Q: The target is the CBM20 domain of glucoamylase P from Amorphotheca resinae: VTSSCQVSITFNINATTYYGENLYVIGNSSDLGAWNIADAYPLSASAYTQDRPLWSAAIPLNAGEVISYQYVRQEDCDQPYIYETVNRTLTVPACGGAAVTTDDAWMG

The starting antibody Fv, numbered sequentially along each chain, is: VH: EVQLVQSGAEVKKPGASVKVSCKASGYTFTDYPIHWVRQAPGQGLEWIGYIDPEDGRTTYRRKFQGRVTMTADTSTSTVYMELSSLRSEDTAVYYCARKLYIFEPSGFSYWGQGTLVTVSS VL: DVQVTQSPSSLSASVGDRVTITCRSSQSFLPKKAPDYLSWYLHKPGKAPQLLIYEASKRASGVPDRFSGSGSGTDFTLTISSLQPEDFATYYCQQQDGSRATFGQGTKVEIK

In silico complex, binder last:
């Protein structure tokens, strides 16, 4: 049963990228695109450094939902999307629960 | 502070080549690609391509493919753009430029002063 | 390569006028939630271009708040709310596609 509230999940991933690459998170939830790449959620590299190649997004997700997700990268829009080789899961906390932050690293 | 300083003006004949330099300072040279943009008299801005000094990766606009070569010298923090088989329409001011952030949808915040290349017969 | 078209190619205006410039880029294949990688520049003869707006609507550091950007997808607008003497220049939009960039043809803003 989907709760009426949403809990913010911060997806943090360290991924060394080439210039021009963009990263996204895709997953089973509709907020993560329901595995449709056209609806994937973009990550931000605003805090990216060579010492910590951080890509991040804070995404409201439905409380109690079990999320399956992967990270995806692409350079130019005509280039293929490159998916991680692992599937990841998390459970969104119940309503009123603490926000969750992941600590992922690219698994290619 | 970030600075991009370009080599001086050049006058060339059709068929020759020109090599323009862009010396970077004020940041870690290998962390940011350097782009080249030109403007011919009476024309708009035109992107030529970029070089990533970290690994030498380049991408050129299709119309310049085969005539442009970009290289980087990490020991001097300098990039070079060489344009060959020059034509009169290659007369332009050539700029090197760097983005504010490397992996974000940012624009070109840092620009060299420009290098006038004149191709005349 | 991405195609980018500006409108108008030139305009005449007086100090204090509201100026609107439009930019249409070819359709992107990026995910719908991806940022709009569209920037606006001011360029005067003899000077390097100056970044005004990036990510369609974000003002670059030091850029006066009379400059604003809007739009999404393929259609974007630069607005100068009250034109100043220093704003007479040529304006360019620029679309980023991964590592590649494409400039519009420019819009020359001239004093009436």

A: Every structure and binding outcome here is a computational prediction, not a measurement.

Q: Is weaker binding predicted for the light-chain edits F to R at position L:29 and K to R at position L:32?

A: No, better binding is predicted, and this becomes the incumbent. L:R32 keeps the lysine's backbone hydrogen bond to target A38 and salt bridge to D39 (target residues carry no prefix). L:R29 gives up packing on C77 and only grazes Y81. These contacts don't explain the gain.

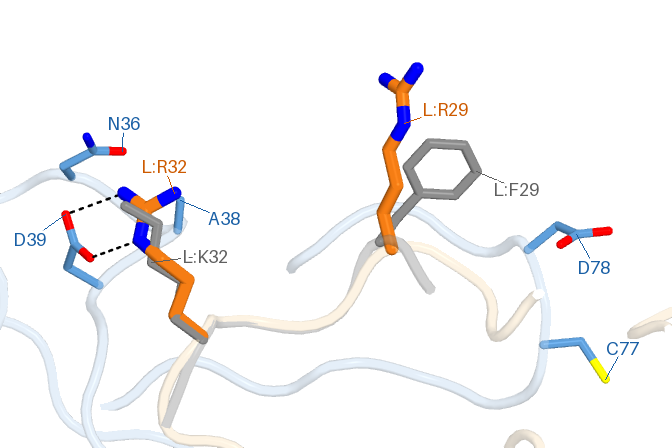
The edits to L:R29 and L:R32 with A38, D39, C77 and D78, showing old side chains gray, new ones orange and target residues blue. Here and below, any dashes link polar atoms that lie close in one sampled model; the text counts only contacts that most of the models share.

Q: Before I order S to I at position L:99, is it expected to hurt binding?

A: Yes, predicted binding suffers badly. Serine hydrogen-bonds to D76 through both backbone and side chain. Isoleucine rests against Y19 and E75 but makes neither bond, which probably accounts for the loss.

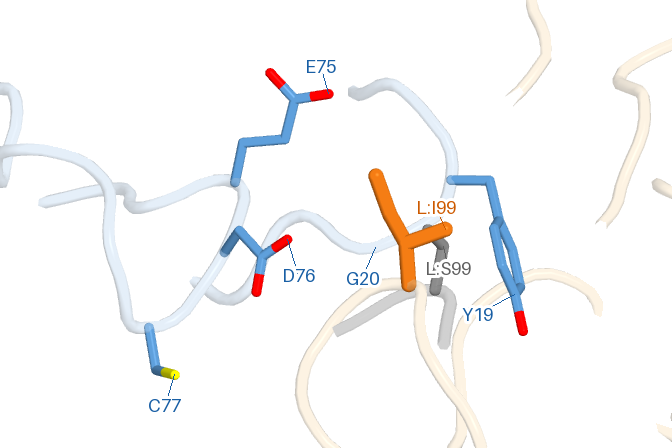
S to I at position L:99, with Y19, E75 and D76.

Q: How would E to Y at position H:104, in the heavy chain, plus S to W at position L:99 change the interaction?

A: They are predicted to weaken it greatly. In the incumbent, H:E104 lies against S46 and L:S99 bonds to D76. The variant cannot be placed reliably on the target, so its contacts offer no explanation.

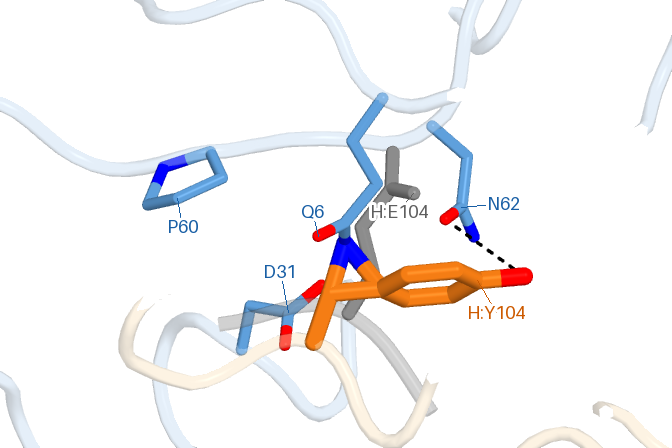
E to Y at position H:104, with the old binder overlaid on the new pose and target Q6, D31, P60 and N62.

Q: Does A to Y at position L:34 with S to K at position L:99 outperform the incumbent?

A: No, they are predicted to perform alike, so neither edit stays. L:Y34 reaches further than alanine, meeting Y24 and bonding to N22. L:K99 keeps the backbone bond to D76 and adds a salt bridge to E75. Lost hydrogen bonds from H:H35 to Y19 and L:Y37 to N22 may offset these gains.

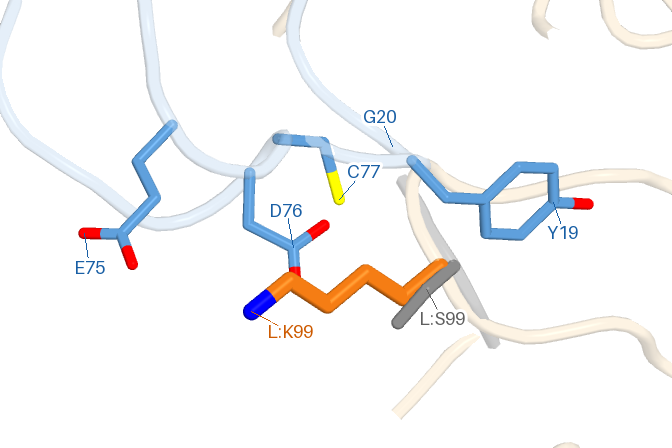
S to K at position L:99, with Y19, E75 and D76.

Q: Is F to I at position H:103 worth synthesizing, going by predicted binding?

A: Likely so: predicted binding improves, and the edit is kept. Isoleucine retains phenylalanine's contacts with A45, Y48 and W55 and adds Y18 and Y19, while H:Y101 settles against S46 and H:I102 against Y48. The smaller side chain may seat the loop better in this aromatic patch.

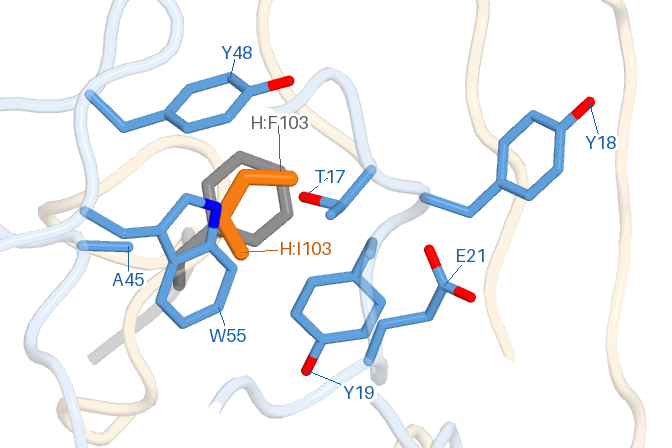
F to I at position H:103, with Y18, Y19, A45, Y48 and W55.

Q: Is weaker binding expected from E to Q at position H:104 and K to R at position L:33?

A: No, comparable binding is expected, and the incumbent stands. H:Q104 still bonds to the A45 backbone, suggesting that the charge is dispensable. L:R33 preserves lysine's contacts with D39, Y41 and P42 and adds a bond to the S30 backbone, without evident benefit.

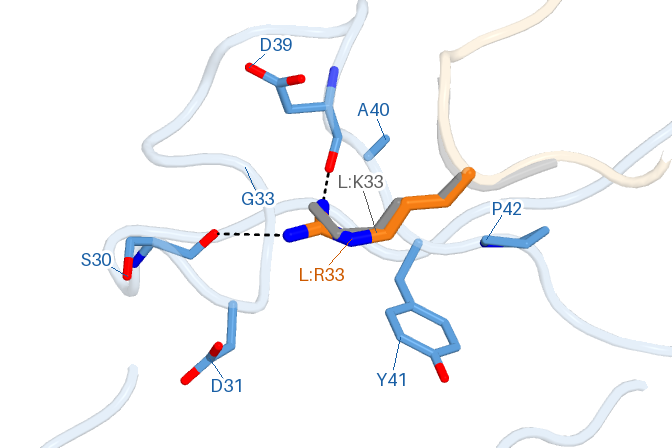
K to R at position L:33, with S30, D39, Y41 and P42.

Q: Before I order I to M at position H:102 with G to M at position L:98, do they hurt?

A: No, they are predicted to help, and both join the incumbent. H:M102 touches Y48 and T49, as isoleucine does. Where glycine only brushes G20 and D76, L:M98 lies against G20, Q74, E75 and D76, plausibly filling empty space. This round alone cannot divide the credit.

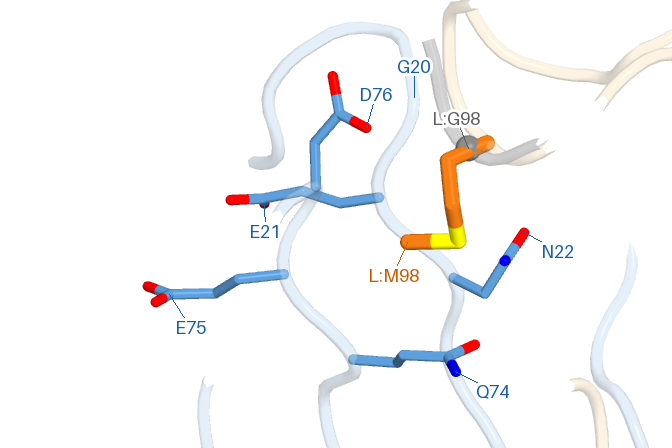
G to M at position L:98, with G20, Q74, E75 and D76.

Q: How would M to K at position L:98 change the interaction?

A: The prediction is little change, so methionine stays. Lysine still lies along Q74 and D76, bonds to the E75 and C77 backbones, and forms a salt bridge with D78. However, L:R29 loses its own bridge to D78, so one pairing may simply replace another.

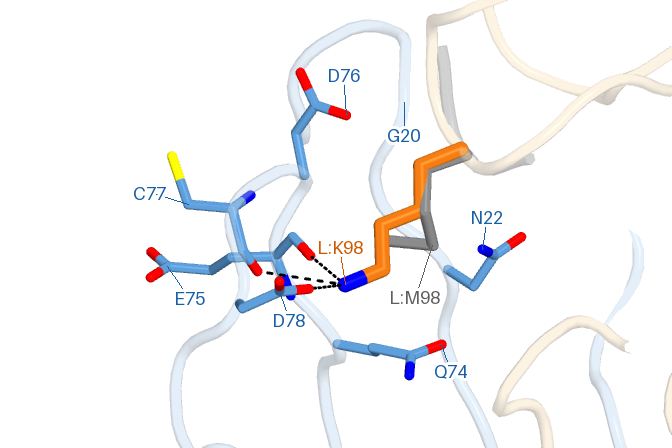
M to K at position L:98, with Q74 through D78.

Q: Does E to T at position H:54 with R to W at position H:57 outperform the incumbent?

A: No, it is predicted to underperform severely. In the incumbent, H:E54 skims Q50 and H:R57 leans on Y18. No dependable binding geometry emerges for the variant, leaving the cause unclear.

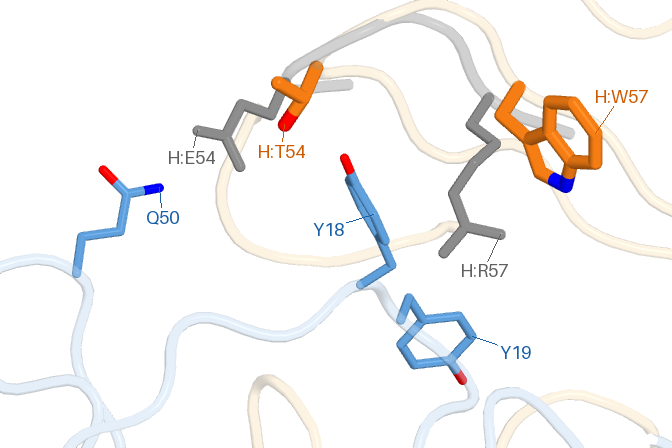
The edits to H:T54 and H:W57, with Y18, Y19 and Q50.

Q: Is K to F at position H:99 worth making?

A: No, it is expected to bind worse. Lysine both presses against Y19 and hydrogen-bonds to it, whereas phenylalanine has no side-chain donor and hardly reaches it. H:M102 also loses Y48 and T49, suggesting that the loop shifts.

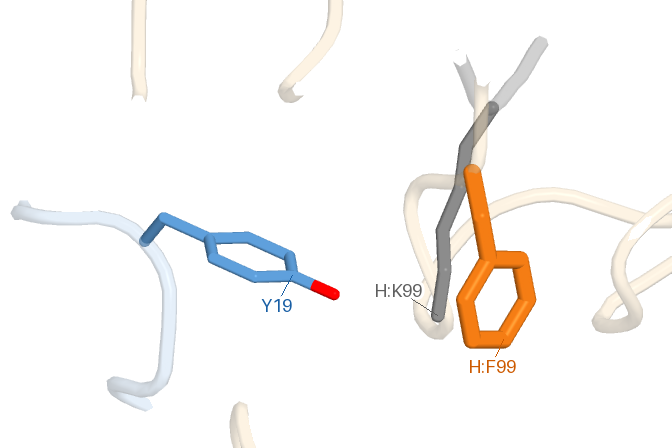
K to F at position H:99, with Y19.

Q: Would weaker binding be expected from M to I at position H:102 and R to F at position L:29?

A: Yes, much weaker binding is predicted. H:I102 keeps Y48 but loses T49. L:F29 cannot form the salt bridge to D78 that arginine makes in the incumbent, and elsewhere H:K99 loses its bond to Y19. Removing a positive charge beside an acidic loop may matter, though the edits are not separated here.

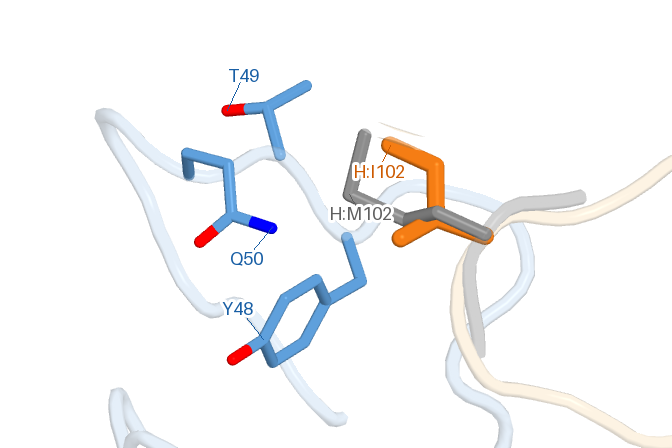
M to I at position H:102, with Y48, T49 and Q50.

Q: Before S to Q at position L:99 goes on my order sheet, does it hurt?

A: Yes, modelled binding suffers. Glutamine keeps a hydrogen bond to D76 and adds one to the E75 backbone, but both it and H:I103 lose contact with Y19. Extra polar contacts apparently don't make up for that.

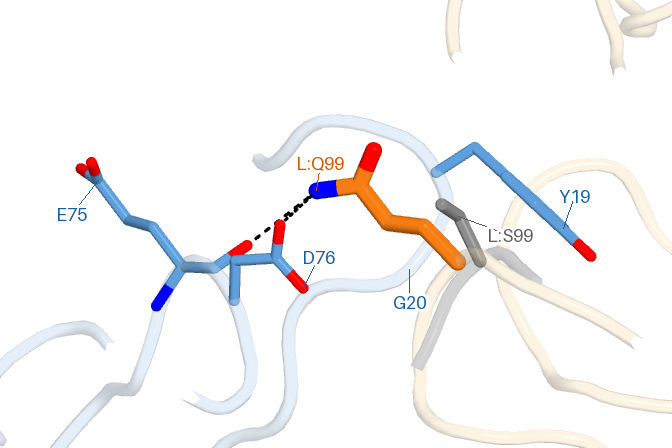
S to Q at position L:99, with Y19, G20, E75 and D76.

Q: How would M to I at position H:102 alone change the interaction?

A: It is predicted to make little difference, so the incumbent stays. Both side chains rest on Y48 and T49. This points to L:M98 as the source of the earlier paired gain, and to removal of L:R29 as the main cost of the double reversion.

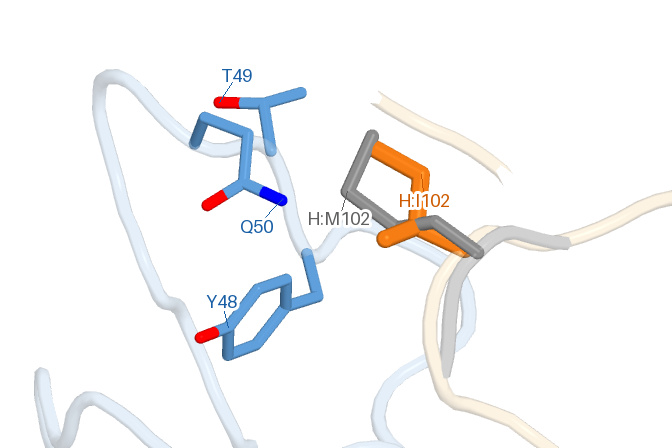
M to I at position H:102, with Y48, T49 and Q50.

Q: Does E to L at position H:54 with S to N at position L:99 outperform the incumbent?

A: No, it is predicted to fall far short. Either residue at H:54 scarcely meets Q50, while L:N99 keeps Y19 but loses the bond to D76. That loss echoes isoleucine at L:99, although the leucine cannot be ruled out.

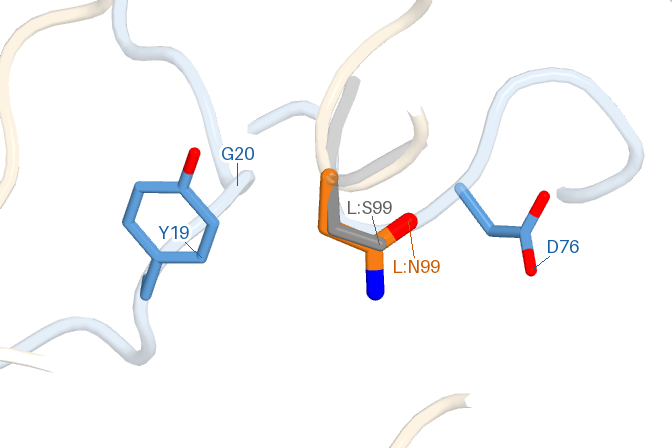
S to N at position L:99, with Y19, G20 and D76.

Q: Is I to K at position H:103 with L to S at position L:30 worth synthesizing?

A: Probably not; predicted binding looks unchanged, and neither is kept. H:K103 covers the same residues as isoleucine, presumably with its hydrocarbon stem, and bonds to the T17 backbone. L:30 remains peripheral. Losing the L:R29 bridge to D78 and the L:Q96 bond to Y19 may balance gains such as an H:R57 bridge to E75.

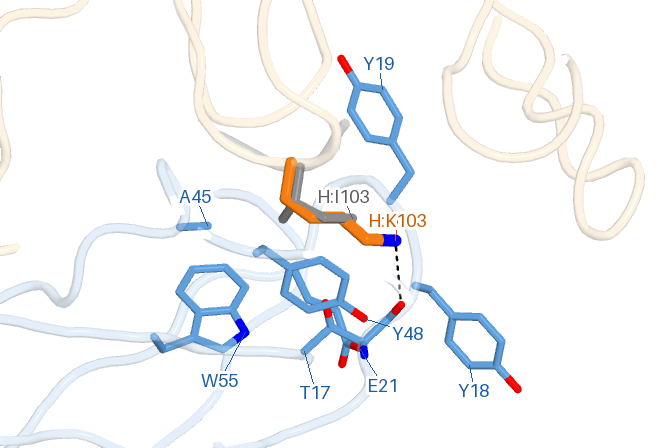
I to K at position H:103, with T17, Y19, A45, Y48 and W55.

Q: Which design is best overall?

A: The one carrying H:M102, H:I103, L:R29, L:R32 and L:M98. It is predicted to bind far better than the start, with a confidently modelled interface: VH: EVQLVQSGAEVKKPGASVKVSCKASGYTFTDYPIHWVRQAPGQGLEWIGYIDPEDGRTTYRRKFQGRVTMTADTSTSTVYMELSSLRSEDTAVYYCARKLYMIEPSGFSYWGQGTLVTVSS VL: DVQVTQSPSSLSASVGDRVTITCRSSQSRLPRKAPDYLSWYLHKPGKAPQLLIYEASKRASGVPDRFSGSGSGTDFTLTISSLQPEDFATYYCQQQDMSRATFGQGTKVEIK

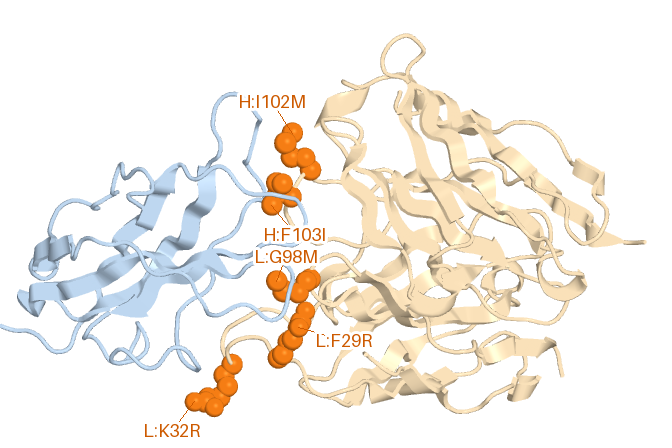
The final complex, with the target pale blue, the binder pale orange and the changed side chains as orange spheres.

Q: What does this target want from a binder?

A: The predictions favor surrounding Y19 with packing from H:P33, H:Y50, H:I103 and L:S99, and with hydrogen bonds from H:H35, H:K99 and L:Q96. Around Y48 and W55, they prefer isoleucine to phenylalanine at H:103 and accept methionine or isoleucine at H:102.

Along the acidic stretch from E75 to D78, they favor arginine at L:29, a long side chain such as methionine or lysine at L:98, and a small serine at L:99 that touches Y19 while bonding to D76. Basic residues at L:32 and L:33 hold D39.

They argue against phenylalanine at H:99 or L:29, against pairing H:T54 with H:W57, and against enlarging L:99, where only lysine, accompanied by L:Y34, breaks even.